User: The target is a type II toxin-antitoxin system RelE/ParE family toxin from unclassified Actinomycetota, possibly a single domain of it.

Target sequence: MEFTATPEFLEVYTILDDPTAECVDRAIRRVLVQPDSAWARQNRVVGELGSSWLIALRCHGHDLALYWRQVEAESVELLLLLRQ

Starting nanobody: EVQLVESGGGLVQPGGSLRLSCAASGVTYKPLAMGWFRQAPGKGREFVATHTSFLDTDRTNYADSVKGRFTISRDNAGNSVYLQMNSLRAEDTAVYYCLFIVPDGSSGSSLNRYWGQGTQVTVSS

Predicted starting complex, target first:
């Protein structure tokens, strides 16, 4: 399982401190290993282009939201990372 | 294996200019993002500028305190990032660090964050 990342995701990811980025990295890895798991698909977001998924993360007391979607059977896209 | 080396720091008078460079070696895949951060004595590390690149689309972002004075750029053919710093002020005094975000593969199966060791910038009258 491989991934791509949008510029919007990368802008937020790049400015994270290392511990928070490591927390996000673990979440990305869980998605890549089991993209169809209940955890990876805990919150469905439906839009004009189909379904994407939101994962709520707590990283060192910070609340984040990771948005992702399945592009193909072997590929996912990291759409957005939001601070809440 | 991956090493980032900053250069171009030094002592400069207020209103002066410096150009920082960060060169990466041992990088196998094109970086997806690069950035400059700074840390003044007794303070936390703060974001200065970022450059993100995806599918021929480039985006830059700047901290409010440096907008209009600092410009981030990159070497299209190489693994180098630059920070042009103009109209320098005393509050710009800090150790400046570069950061590269590099994927593990052409499509990316994980992201790696690499930091340089820092270069000192001192703005003093």
């Amino acid at each position: 399982m491989e991934f791509t990342a949008t510029p919007e995701f990368l802008e937020v990811y790049t400015i994270l401190d290392d511990p928070t980025a490591e927390c996000v990295d673990r979440a990305i890895r869980r998605v890549l290993v089991q993209p169809d798991s209940a955890w990876a698909r805990q919150n469905r977001v439906v839009g004009e282009l189909g379904s994407s998924w939101l994962i709520a993360l707590r990283c060192h007391g910070h609340d984040l939201a990771l948005y992702w979607r399945q592009v193909e059977a072997e590929s996912v896209e990291l759409l957005l990372l939001l601070r809440q | 294996e991956v090493q980032l080396v900053e250069s171009g720091g030094g002592l400069v008078q207020p209103g002066g200019s410096l150009r920082l460079s960060c060169a990466a070696s041992g990088v196998t895949y094109k970086p997806l993002a690069m950035g400059w951060f700074r840390q003044a004595p007794g303070k936390g590390r703060e974001f200065v500028a970022t450059h993100t690149s995806f599918l021929d689309t480039d985006r830059t972002n700047y901290a409010d305190s440096v907008k209009g004075r600092f410009t981030i750029s990159r070497d299209n053919a190489g693994n180098s990032v630059y920070l042009q710093m103009n109209s320098l002020r005393a509050e710009d005094t800090a150790v400046y660090y570069c950061l590269f975000i590099v994927p593990d593969g052409s499509s990316g199966s994980s992201l790696n964050r690499y930091w340089g060791q820092g270069t000192q910038v001192t703005v003093s009258s």

Reply: Every structure described here, and every gain, loss or lack of change, is computed rather than measured.

User: What does L111T, in the binder's CDR3, do?

Reply: The predicted effect is negative, so the starting nanobody remains the working design. Leu111 lies against the target's Phe3 and Tyr13, whereas threonine only grazes the target's Asp25. The binder shifts, trading several contacts elsewhere. A short, partly polar side chain seems a poor replacement for leucine against these aromatic rings.

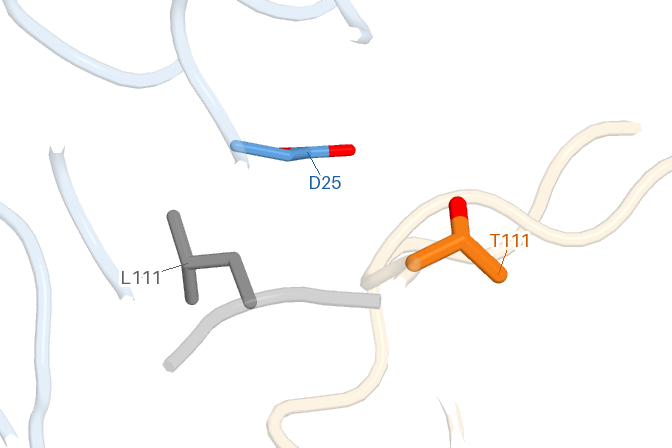
L111T is shown with the old binder laid onto the new pose, the old side chain in gray, the new one in orange and the target's Asp25 in blue. Here and below, any dashes link polar atoms that lie close in one sampled model; the text follows the consensus of the predictions, so the two can differ.

User: And L111K at the same position?

Reply: This mutant is predicted to bind far more weakly, and leucine stays. Lysine also gives up the target's Phe3 and Tyr13 for a glancing contact with its Asp25, and the pose moves again. Lysine has length to spare, which suggests that reach is not enough without nonpolar character.

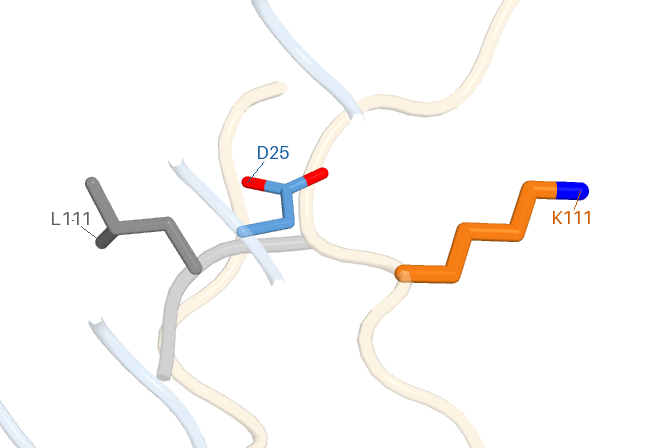
L111K appears beside the target's Asp25, with the old binder superimposed on the new pose.

User: How about F54Y in CDR2 together with N112A in CDR3?

Reply: The predicted effect is neutral, and neither is kept. Phe54 rests on the target's Thr4, Ala5 and Pro7. Tyrosine covers Ala5, Thr6 and Pro7 instead and hydrogen-bonds to the target's Glu77. Contacts lost elsewhere, including the packing of binder Trp115 on target Asp18, may offset that bond. Binder position 112 makes no lasting contact with either side chain.

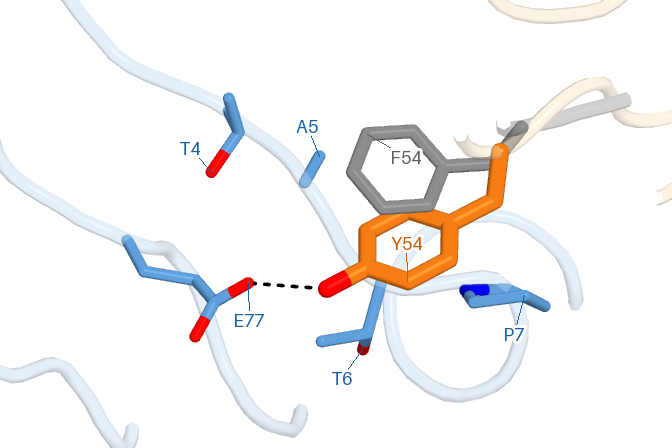
F54Y is shown with the target's Thr4, Ala5, Thr6, Pro7 and Glu77.

User: What happens with S110D and R113Y, both in CDR3?

Reply: The pair underperforms severely in silico and is discarded. Ser110 only brushes the target's Phe3, but Arg113 is deeply engaged. It hydrogen-bonds to the target's backbone at Tyr13, Thr14 and Leu16, lies against its Tyr13 and Ala21, and forms a salt bridge with its Asp18. The mutant cannot be placed reliably on the target. Tyrosine lacks arginine's charge and multiple hydrogen-bond donors, a likely cause, though the new aspartate could contribute.

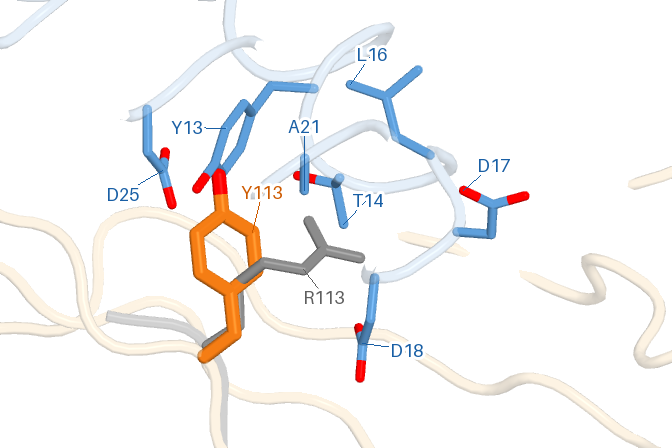
R113Y, laid onto the earlier design's pose, is shown among the target's Tyr13, Thr14, Leu16, Asp17, Asp18, Ala21 and Asp25.

User: What about F54I in CDR2 with G105Y in CDR3?

Reply: This mutant is predicted to bind better and becomes the working design. Ile54 keeps the target's Pro7 and exchanges its Thr4 and Ala5 for Leu10. Gly105 has no stable partner, while Tyr105 reaches the target's Phe3, as the binder's Pro103 and Ser109 now do. Ser109 also hydrogen-bonds to the backbone of target Met1. Both substitutions offer plausible nonpolar packing, so neither can take sole credit.

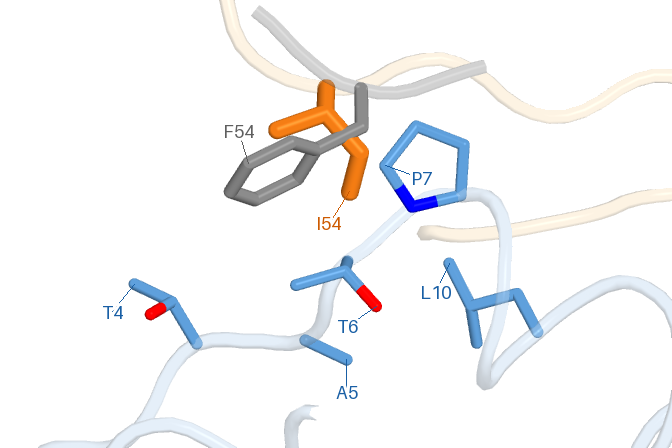
F54I is shown with the target's Thr4, Ala5, Thr6, Pro7 and Leu10.

User: How does G108R in CDR3 fare?

Reply: Predicted binding is essentially unchanged, so glycine stays. In the working design Gly108 just skims the target's Arg29, and arginine finds no consistent partner. The added charge apparently has little to act on here.

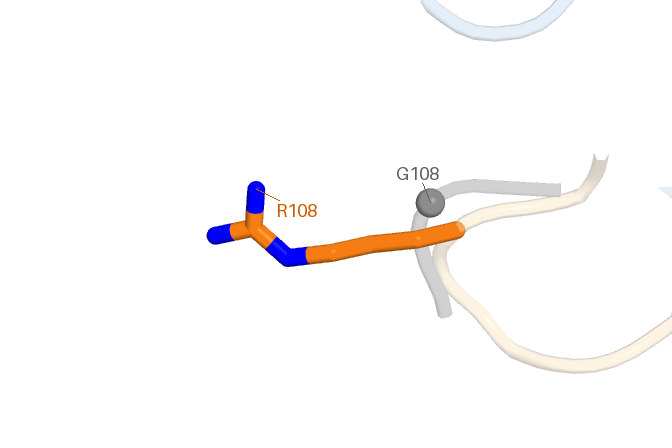
G108R is shown with no target residue near enough to draw.

User: What is the effect of T52V in CDR2?

Reply: The predicted effect is positive, and Val52 joins the working design. Thr52 touches the target's Leu10, while valine also reaches its Pro7 and Glu11. Nearby, binder Ile54 picks up target Ala5, and binder Thr57 picks up target Pro7. Replacing a hydroxyl with a methyl preserves the branched shape and probably suits the carbon-rich surface of this helix.

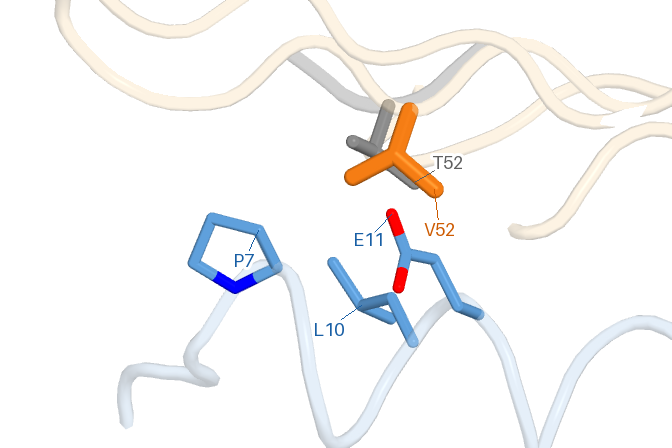
T52V is shown against the target's Pro7, Leu10 and Glu11.

User: And T57Y in CDR2 combined with R113Y in CDR3?

Reply: This mutant is predicted to bind far worse, and neither substitution is kept. In the working design, Thr57 rests on the target's Pro7, while Arg113 holds the target's backbone and Asp18. The mutant yields no trustworthy pose, so its contacts are unknown. R113Y is shared with the earlier pair that lost its pose, which points toward the arginine without excluding a penalty from bulky Tyr57.

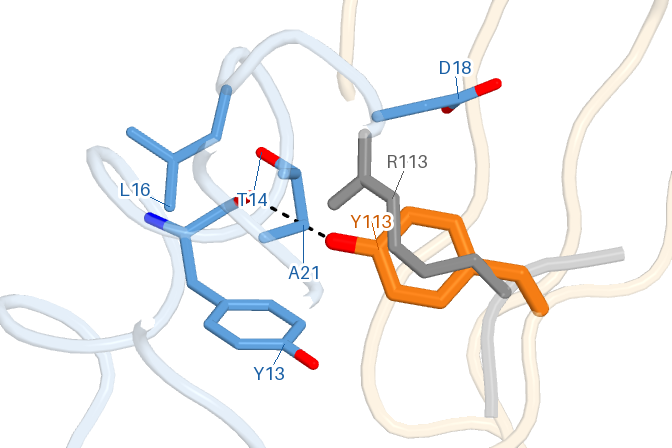
R113Y is shown with the target's Tyr13, Thr14, Leu16, Asp18 and Ala21.

User: What does L111K do in the current working design?

Reply: It underperforms in silico and is set aside. Leu111 now sits against the target's Phe3, Phe9 and Tyr13, and lysine holds none of them. The binder's Asn112 gains contacts with target Phe3 and Asp25, but these apparently cannot make up for leaving the aromatic patch, where burying a charge would be costly.

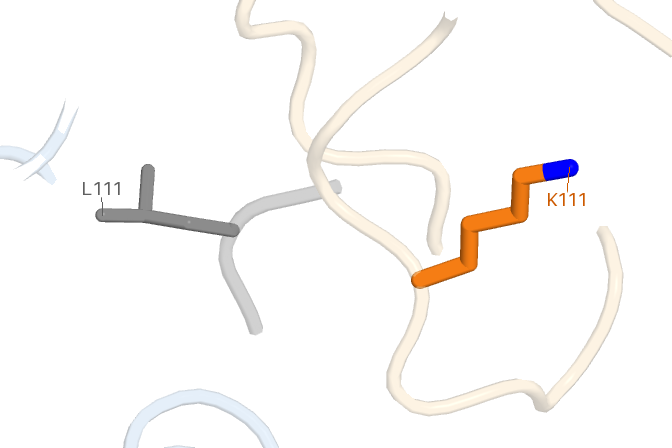
L111K is shown with the old binder laid onto the new pose and no target residue close enough to draw.

User: How about L32I in the binder's CDR1?

Reply: It performs about equally in silico, so leucine is retained. Both isomers contact the target's Leu10, and moving the branch point seems to matter little.

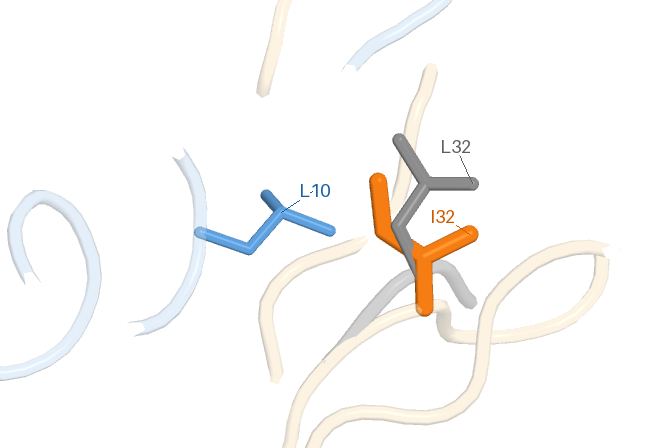
L32I is shown next to the target's Leu10.

User: What comes of L111Q in CDR3?

Reply: The predicted effect is strongly negative, and the working design stands. Glutamine loses leucine's contacts with the target's Phe3, Phe9 and Tyr13 and settles on nothing else. The binder's Val52, Ile54 and Ser109 lose contacts too. Since glutamine is uncharged, polarity alone seems enough to disfavor a side chain here.

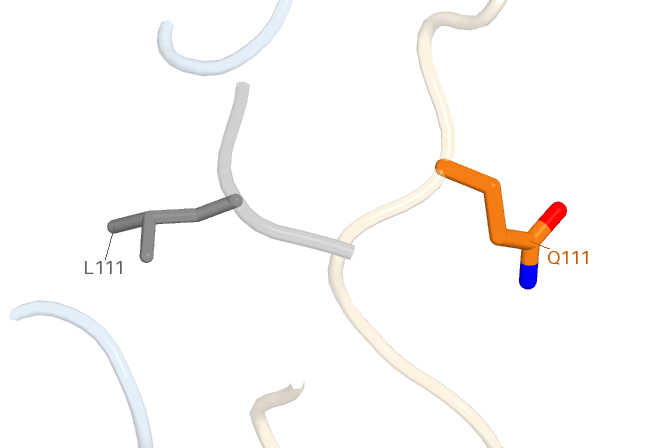
L111Q is shown with the old binder superimposed on the new pose and no target residue within drawing range.

User: And L111F?

Reply: This mutant is predicted to bind more tightly and becomes the working design. Phenylalanine keeps the target's Phe3, Phe9 and Tyr13 and extends to its Leu10, Ile28 and Leu78. Binder Ser110 also gains target Ile28, although binder Ser109 loses its hold on target Met1 and Phe3. The larger ring appears to fill a hydrophobic pocket that leucine only partly occupies and that threonine, lysine and glutamine fail to engage.

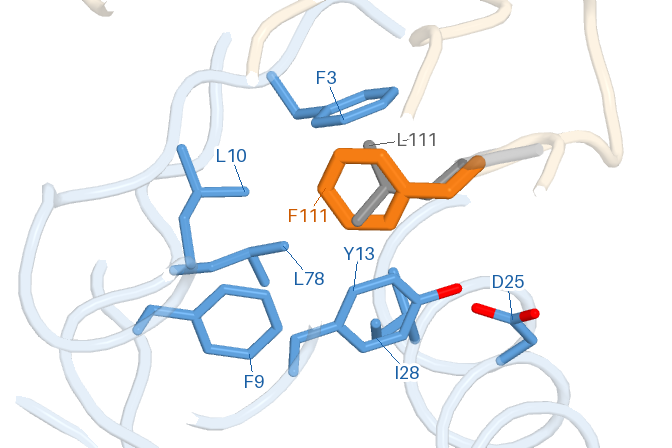
L111F is shown among the target's Phe3, Phe9, Leu10, Tyr13, Asp25, Ile28 and Leu78.

User: What about L32A in CDR1 with R113S in CDR3?

Reply: Predicted binding is much weaker, so both are dropped. No dependable pose emerges. Alanine probably shortens the binder's reach toward target Leu10, and serine cannot reproduce arginine's salt bridge to target Asp18 or its spread of backbone hydrogen bonds. Replacing Arg113 again coincides with a lost pose, though again alongside another substitution.

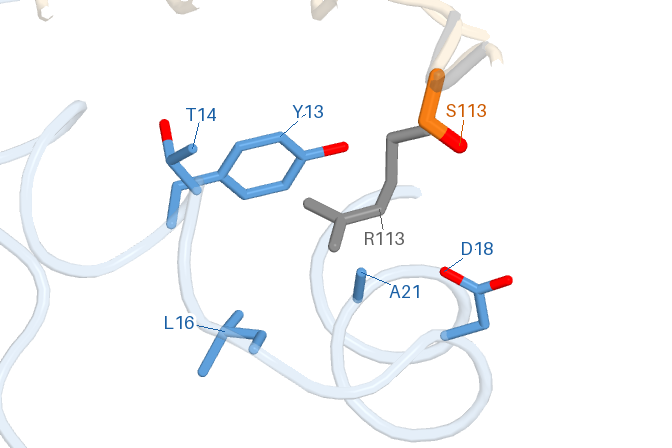
R113S, laid onto the earlier design's pose, is shown with the target's Tyr13, Thr14, Leu16, Asp18 and Ala21.

User: How does T57I in CDR2 compare?

Reply: The predicted effect is neutral, and threonine stays. Either side chain leans on the target's Pro7, and isoleucine's extra nonpolar bulk finds no additional partner.

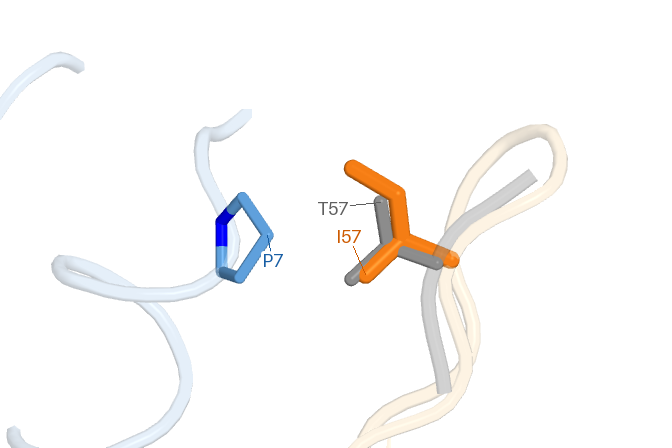
T57I is shown beside the target's Pro7.

User: What does S109N in CDR3 do?

Reply: It is predicted to bind about as well and is not carried forward. Serine and asparagine both make only marginal contact with the target's Phe3, Arg29 and Leu32, consistent with a position on the rim of the interface.

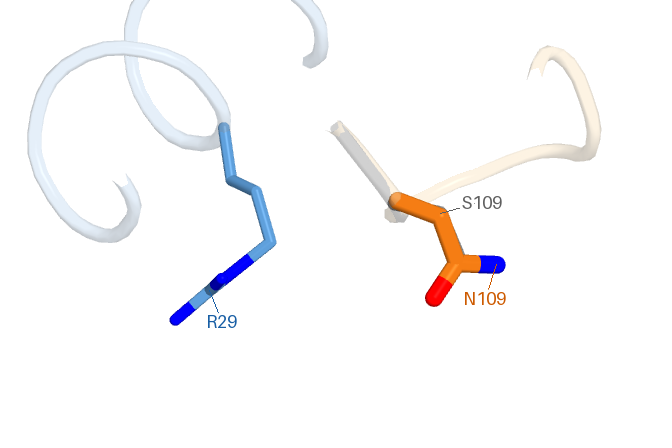
S109N is shown near the target's Arg29.

User: And Y105D, also in CDR3?

Reply: This mutant underperforms by a wide margin in silico, so tyrosine stays. Tyr105 lies against the target's Phe3, while aspartate has no steady partner. Binder Ile54 also loses target Ala5, and binder Phe111 loses target Ile28. The ring seems to support packing beyond its own site, though adding negative charge near an acidic target may also hurt.

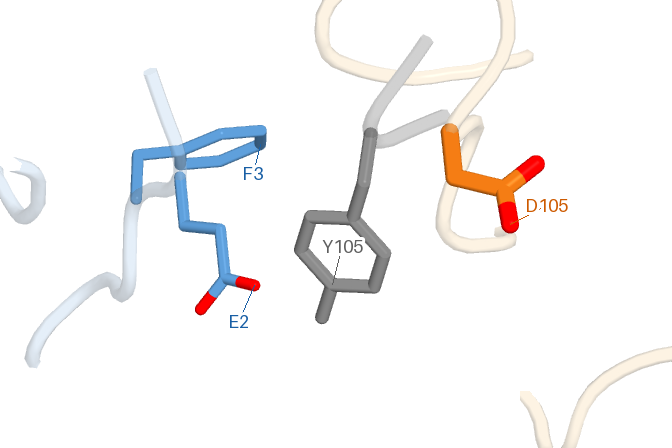
Y105D is shown with the target's Glu2 and Phe3.

User: What happens with S110F in CDR3?

Reply: It is predicted to bind worse, and serine is kept. Ser110 sits against the target's Ile28, whereas phenylalanine lies on the target's Phe3, Arg29 and Leu32. Meanwhile the binder's own Leu32 loses target Leu10. The bulky ring may disturb how the binder sits, but the contacts do not clearly explain the result.

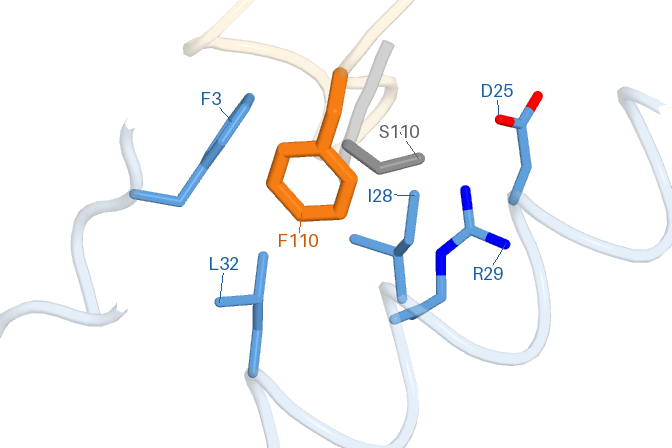
S110F is shown with the target's Phe3, Asp25, Ile28, Arg29 and Leu32.

User: Which design comes out best overall?

Reply: The working design carrying T52V, F54I, G105Y and L111F does. It is predicted to bind far better than the starting nanobody, and its interface is modelled with confidence.

Final sequence: EVQLVESGGGLVQPGGSLRLSCAASGVTYKPLAMGWFRQAPGKGREFVATHVSILDTDRTNYADSVKGRFTISRDNAGNSVYLQMNSLRAEDTAVYYCLFIVPDYSSGSSFNRYWGQGTQVTVSS

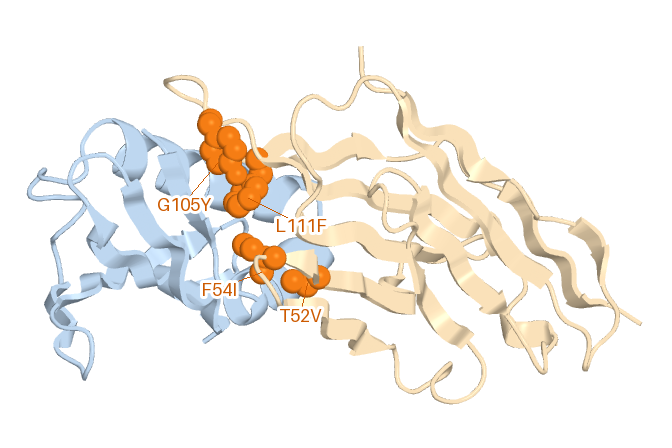
The whole final complex is shown with the target in pale blue, the binder in pale orange and the side chains that differ from the start as orange spheres.

User: What does this target want from a binder?

Reply: The predictions favor hydrophobic packing beside a charged anchor. In CDR3, they favor phenylalanine at 111 for the pocket around the target's Phe3, Phe9 and Tyr13, and tyrosine at 105 against that same Phe3. They also favor keeping Arg113 for the target's Asp18 and nearby backbone, although that arginine is only ever replaced as part of a pair.

In CDR2, they favor compact nonpolar side chains facing the target's Pro7 and Leu10: valine at 52 and, less certainly, isoleucine at 54. The final model also has binder Arg59 forming salt bridges with target Glu8 and Glu11, and framework Phe37 and Phe47 covering target Ile15, though no substitution tests these.

Binder positions 32, 57, 108 and 109 tolerate the single substitutions tried, with no predicted gain. The predictions argue against polar or charged side chains at 111, aspartate at 105, phenylalanine at 110 and giving up the arginine at 113.